Design review of a minibinder against CA_C2825

The starting design was an 87-residue helical minibinder, seated mainly through its third helix on the UPF0178 protein CA_C2825 from Clostridium acetobutylicum. All structures and binding outcomes here were computed, not measured.

Target sequence: MKIYVDADACPVVSIVERVAQEMKIPVTLLCDTNHILNSTYSDIKIIGAGADAVDFALINLCHRGDVVVTQDYGVAAMALGKGAYAIHQSGKLYENDNIDRMLMERHIAKKARRASSKNHMKGPRKRTSEDDERFEAAFRRLIMRGKV

Starting design: DKELEENYKYSKKELEFLGGIFATFYIKEYKKYRKKHPGEKLDKEDFKLFKRIAYYRAFRLIPYPNDKVVKEFEKTSDELEKELRKL

Folding the sequences together gives this model.
């Protein structure tokens, strides 16, 4: 088992690294920037800013039974296709029974928002310690079940 | 086995068959989208969606989805987008 994190704008990287280190599971952080990310535990893979760069990296790197942490339904679909597990930063697992439908629905919704307005909406709700605890609990359950 | 997956050698004929499976899923999503959105001009994000769904569905049918399979799917995807943009 290896863990891959879609690390751009990911608020749970430190939780993933701490839990993975305790369980001696390798972590790779996928980033699309040249920013120096310092990690004492994880491998860092800098991905070009081109379209589909994260998709291409994941389909070449992840295998059946690996874990992918991402907020992008398209990235999650690629992971599920390879037989990996995919988890959202909220602690919700992505599921095979609806991922392609959810991907289409989100695509349609995104196009509708672009057509109507470009004004900035209010920023996302700030994460709390409860959000972090929820993710950690779900992530621990996932990797314990997947280690078989 | 990870090592077996990475090192599995597909014949040219096998890769062409797998590319055909990918193309079938891609074209199915394209046709379904066009039927529901008649007259809409497709953009880069639409073709990205068809590609992502086709990858998802095709990979689930493949025991060894290694870099040779990925290379075939990338080639097939590029050809499909090029041809379908002409319509």
């Amino acid at each position: 088992m290896k863990i891959y994190v879609d690390a751009d704008a990911c608020p749970v990287v430190s939780i993933v690294e701490r839990v993975a280190q305790e369980m001696k599971i390798p972590v790779t952080l996928l980033c699309d920037t040249n920013h120096i990310l310092n990690s004492t535990y994880s491998d860092i893979k800098i991905i070009g800013a081109g379209a589909d760069a994260v998709d291409f990296a994941l389909i070449n790197l992840c295998h059946r039974g690996d874990v992918v942490v991402t907020q992008d339904y398209g990235v999650a679909a690629m992971a599920l296709g390879k037989g990996a597990y995919a988890i959202h930063q909220s602690g919700k697992l992505y599921e095979n029974d609806n991922i392609d439908r959810m991907l289409m629905e989100r695509h349609i919704a995104k196009k509708a928002r672009r057509a109507s307005s470009k004004n900035h909406m209010k920023g996302p709700r700030k994460r709390t310690s409860e959000d972090d605890e929820r993710f950690e609990a779900a992530f621990r359950r996932l990797i314990m079940r997947g280690k078989v | 086995d990870k090592e077996l997956e990475e090192n599995y050698k597909y014949s040219k004929k096998e890769l062409e068959f797998l590319g055909g499976i990918f193309a079938t899923f891609y074209i199915k999503e394209y046709k379904k989208y066009r039927k529901k959105h008649p007259g809409e001009k497709l953009d880069k994000e639409d073709f990205k969606l068809f590609k992502r769904i086709a990858y998802y569905r095709a990979f689930r049918l493949i025991p060894y989805p290694n870099d040779k399979v990925v290379k075939e799917f990338e080639k097939t995807s590029d050809e499909l987008e090029k041809e379908l943009r002409k319509l």

Along binder helix 3, Leu49, Tyr55, Tyr56 and Phe59 covered a largely nonpolar target surface including Ile59, Met78, Leu80 and Leu103. The binder's Lys48, Lys51 and Arg52 faced an acidic patch formed by target Asp52, Asp55 and Asp72. Helices 1, 2 and 4 and the loops supplied flanking contacts.

1. The first candidate combined E45D in helix 3 with E74I in helix 4, and was predicted to bind more strongly than the start. Asp45 formed a salt bridge with target Arg114, which Glu45 had only grazed. Ile74 kept the contact with target Phe56, offering that ring a nonpolar neighbor in place of a charge. Either mutation could have helped, and both were carried forward.

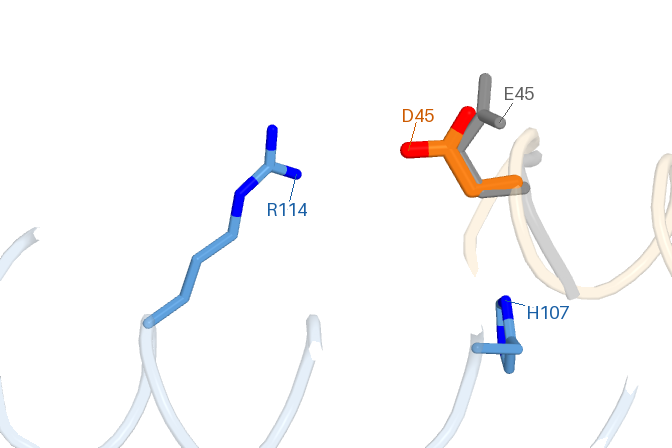
E45D beside target His107 and Arg114, with the old side chain gray, the new one orange and target residues blue. The close-ups each come from a single predicted structure, whose polar contacts are dashed; only those that persist from model to model count as bonds in the text.

2. With P65V in the loop after helix 3, the binder became a looser predicted partner than the best design so far. Valine still touched target Lys82 but lost the backbone hydrogen bond to it. Proline's rigid ring may have held the loop in shape for that bond, and Pro65 stayed.

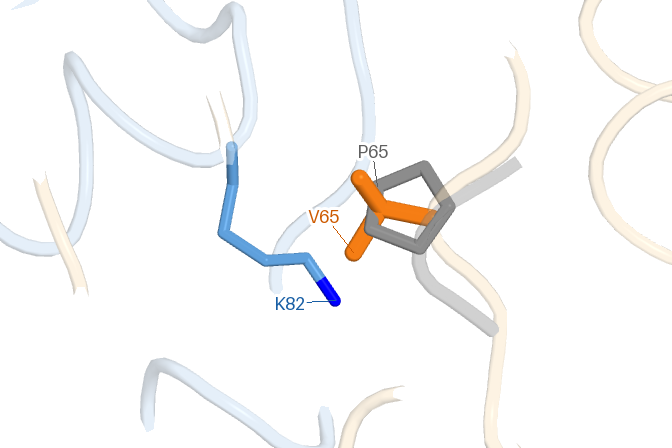
P65V beside target Lys82.

3. Y33E in helix 2 and R57H in helix 3 were evaluated together, and the computed call was probably unfavorable. Glu33 gave up tyrosine's contact with target Met104 and its hydrogen bond to Lys111. His57 reduced a salt bridge with target Asp100 to a hydrogen bond. Either loss could have mattered, and neither mutation was kept.

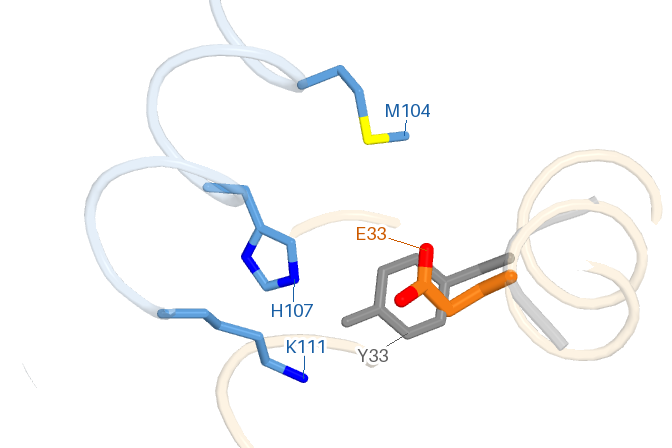
Y33E near target Met104, His107 and Lys111.

4. The modelled outcome of K2E in helix 1, with Y56H and R60K in helix 3, was no real change in binding. His56 retained most of tyrosine's neighbors and hydrogen-bonded to target Asn96 and Asp100. Lys60 traded a hydrogen bond to target Asn96 for a backbone one to Gly81, while Glu2 exchanged one like-charge neighbor for another. These trades may have balanced, and none was adopted.

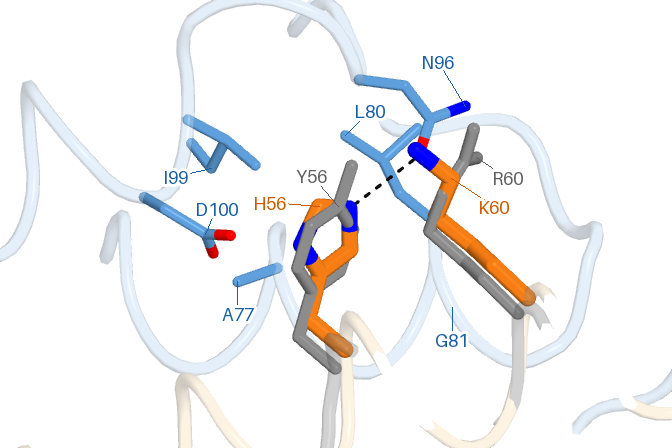
Y56H and R60K among target Ala77, Leu80, Gly81, Asn96, Ile99 and Asp100.

5. Swapped into the best design so far, R52Y in helix 3 and I74Q did not appreciably alter predicted binding. Tyr52 lost the salt bridges to target Asp55 and Asp72, but still lay against Gly74 and Met78 and reached Leu103. Gln74 remained on target Phe56. Opposing effects could have been hidden in the pair, which was set aside.

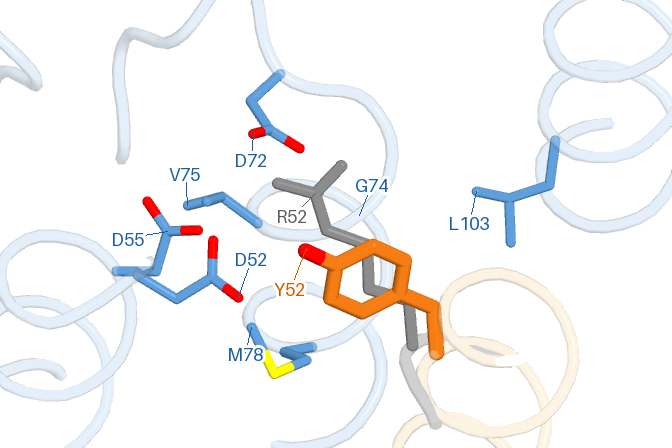
R52Y near target Asp55, Asp72, Gly74, Met78 and Leu103.

6. The candidate carrying K2E and P65V was predicted to bind far less strongly than the best design so far. It could not be placed reliably on the target, so contacts could not explain the result. Candidate 2 cast suspicion on the valine, although Glu2 may have added to the loss. Both were dropped.

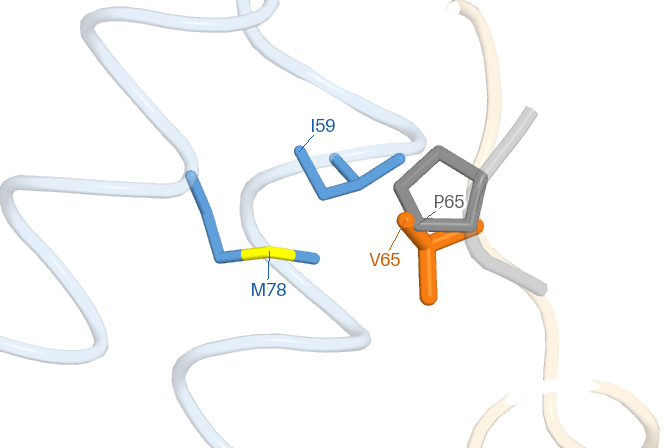
P65V near target Ile59 and Met78, with the old binder laid onto the new pose.

7. With I27L in helix 2, the binder was an essentially unchanged partner in the prediction. Neither side chain made lasting contact with the target, which probably explained why this conservative exchange mattered so little. Ile27 stayed.

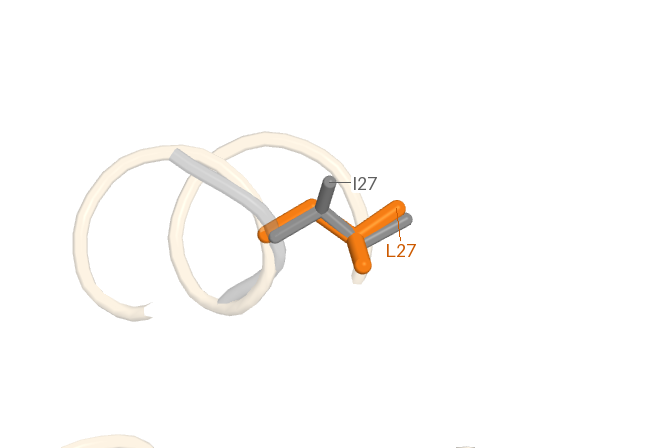
I27L, with no target residue close enough to be drawn.

8. The loop mutation E40Q was evaluated with K48A and F59Q in helix 3, and the computed call was strongly unfavorable. Gln40 lost the salt bridge to target Lys111. Ala48 lost both the bridge to target Asp52 and a hydrogen bond to the Ala51 backbone. Gln59 no longer covered target Ile59 as phenylalanine had. Charge pairing and nonpolar contact went together, so the blame could not be assigned, and all three were discarded.

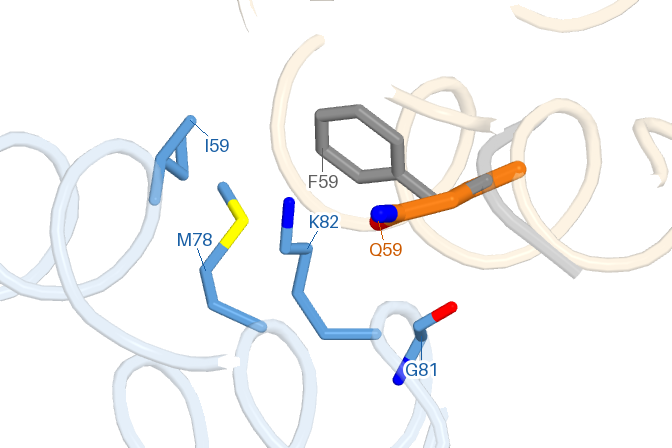
F59Q near target Ile59, Met78, Gly81 and Lys82.

9. The predicted outcome of K51Y in helix 3 was a loss of binding. Tyrosine hydrogen-bonded to target Asp52 and Asp55, replacing lysine's salt bridge to Asp52. Pressing a bulky neutral ring against those carboxylates may have cost more than the new bonds returned. It was not kept.

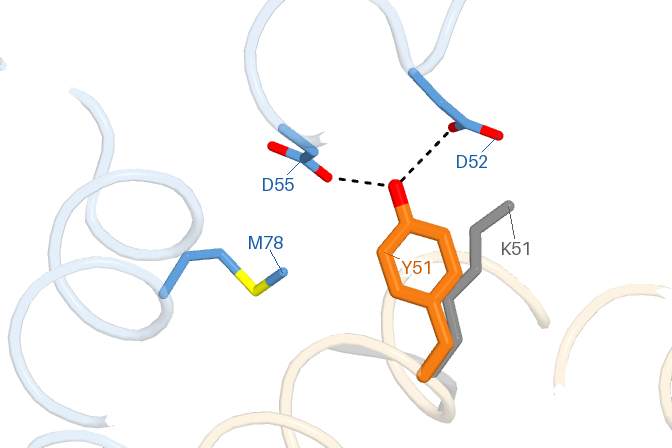
K51Y near target Asp52, Asp55 and Met78.

10. Introduced into the best design so far, I74M left modelled binding about the same. Methionine rested against target Phe56 as isoleucine had, suggesting that this ring accepted differently shaped nonpolar partners. Ile74 was retained.

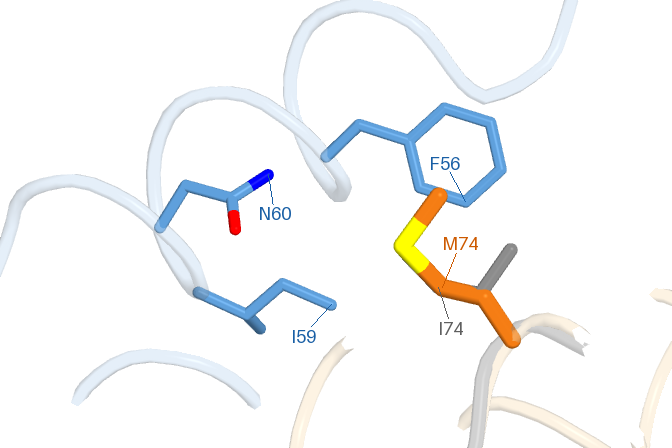
I74M near target Phe56, Ile59 and Asn60.

11. The candidate pairing K2E with V70I in helix 4 was predicted to bind about as strongly as the best design so far. Glu2 hydrogen-bonded to target His63 but sat near the like-charged Asp66, while Ile70 simply preserved valine's contact with target Ile59. Neither was carried forward.

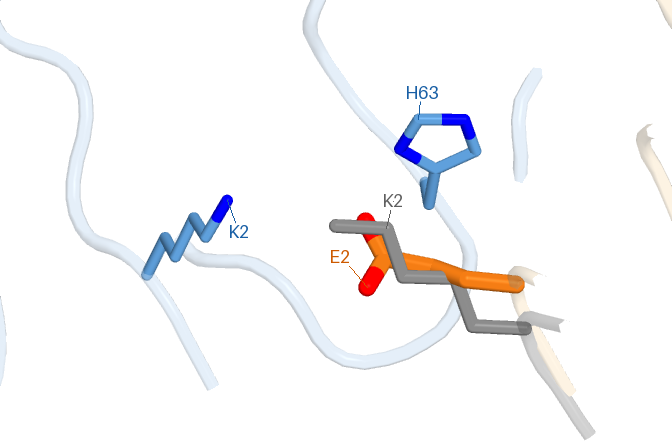
The binder's K2E near the target's Lys2 and His63.

12. With E40D and R52D built in, the binder became a far looser predicted partner. The shorter Asp40 no longer reached target Lys111. At binder position 52, aspartate removed the bridges to target Asp55 and Asp72 and brought a negative charge toward that acidic patch. Repulsion was a plausible cause, though not tested separately, and the pair was rejected.

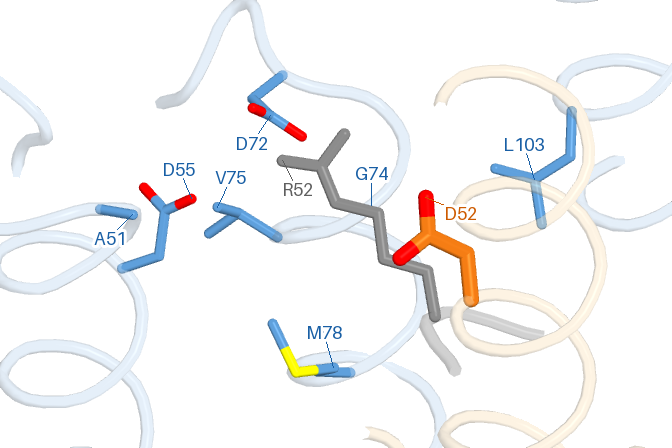
R52D near target Asp55, Asp72, Gly74, Met78 and Leu103.

13. R52Y and Y55F in helix 3 were evaluated with D67E in helix 4, and the computed call was slightly favorable. Tyr52 again gave up arginine's salt bridges while staying against target Gly74 and Met78. Phe55, lacking the hydroxyl, kept target Met78 and shifted from Ile59 to Phe56. The longer Glu67 reached target Asn60, where aspartate had made no stable contact. Better nonpolar packing may have offset the lost bridges, and all three entered the best design so far.

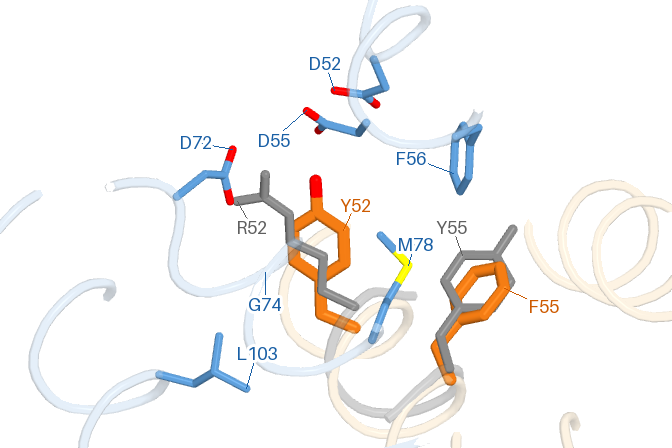
R52Y and Y55F near target Asp55, Phe56, Asp72, Gly74 and Met78.

14. The predicted outcome of K51M was a gain in binding. Methionine surrendered the salt bridge to target Asp52 and settled against Phe56, which binder Phe55 and Ile74 also touched. Its flexible nonpolar chain probably extended that cluster, whereas tyrosine, tried with different binder neighbors, had met the aspartates. Met51 was carried forward.

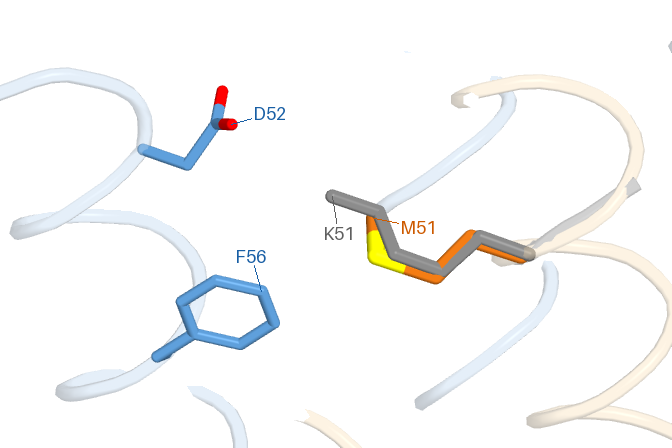
K51M near target Asp52 and Phe56.

15. Swapped into the best design so far, R57K made no real difference to expected binding. Lysine only brushed target Asp100, where arginine had formed a salt bridge. That bridge may have contributed little, or new contacts from binder Tyr52 to target Asp55 and Leu103 may have compensated. Arg57 stayed.

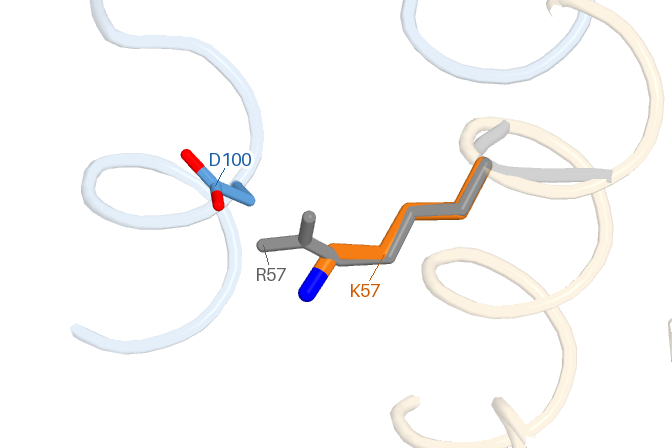
R57K beside target Asp100.

16. The candidate with K2N and Y52R was predicted to bind less strongly than the best design so far. Asn2 hydrogen-bonded to target His63 but lost the salt bridge that lysine by then made with Asp66. Arg52 regained its bridges to target Asp55 and Asp72, while binder Phe59 lost contact with target Met78. The result was consistent with tyrosine suiting the more nonpolar surroundings, but K2N could also have been responsible. Neither was kept.

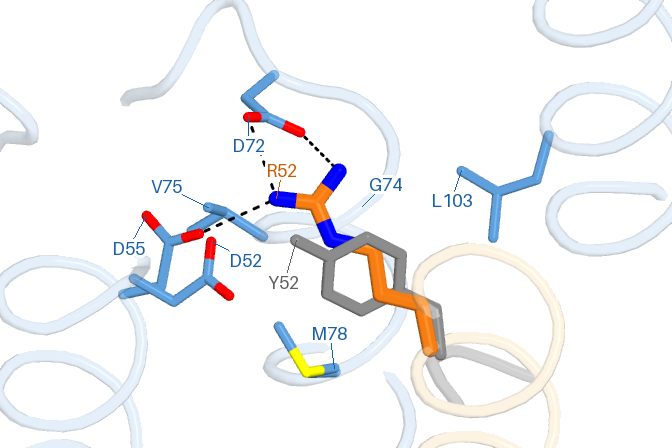
Y52R near target Asp55, Asp72, Gly74, Met78 and Leu103.

The best design overall was candidate 14, which carried E45D, K51M, R52Y, Y55F, D67E and E74I. Its interface was modelled with confidence, and its predicted binding was far better than that of the start.

Final design: DKELEENYKYSKKELEFLGGIFATFYIKEYKKYRKKHPGEKLDKDDFKLFMYIAFYRAFRLIPYPNEKVVKEFIKTSDELEKELRKL

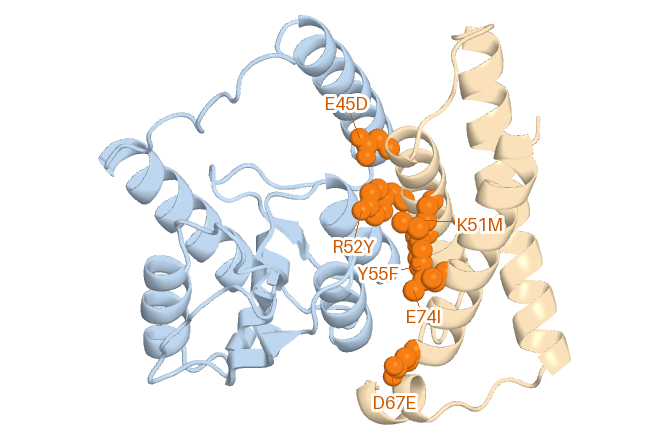
The final complex, with the target pale blue, the binder pale orange and side chains that differ from the start as orange spheres.

The predictions favored a binder with a nonpolar, aromatic face on helix 3. Binder Met51 and Phe55, joined by Ile74 from helix 4, gathered around target Phe56, while binder Tyr52, Phe55 and Phe59 covered target Met78. Of the adopted mutations, only K51M was shown to help on its own. Binder Leu49, never varied, lay against target Leu103 and Met104, and position 56 carried a ring able to hydrogen-bond to target Asn96. Around this core, the favored design paired its acidic Glu40, Asp45 and Asp46 with target Lys111 and Arg114, and its Lys48 with target Asp52, and kept Pro65 beside target Lys82.

Conservative changes at binder positions 27, 57, 70 and 74 were tolerated. The predictions disfavored valine at 65 and, where tried, tyrosine at 51. They also strongly disfavored two combinations that broke the Glu40 bridge: one placing an acid at 52, and one removing both the charge at 48 and the ring at 59.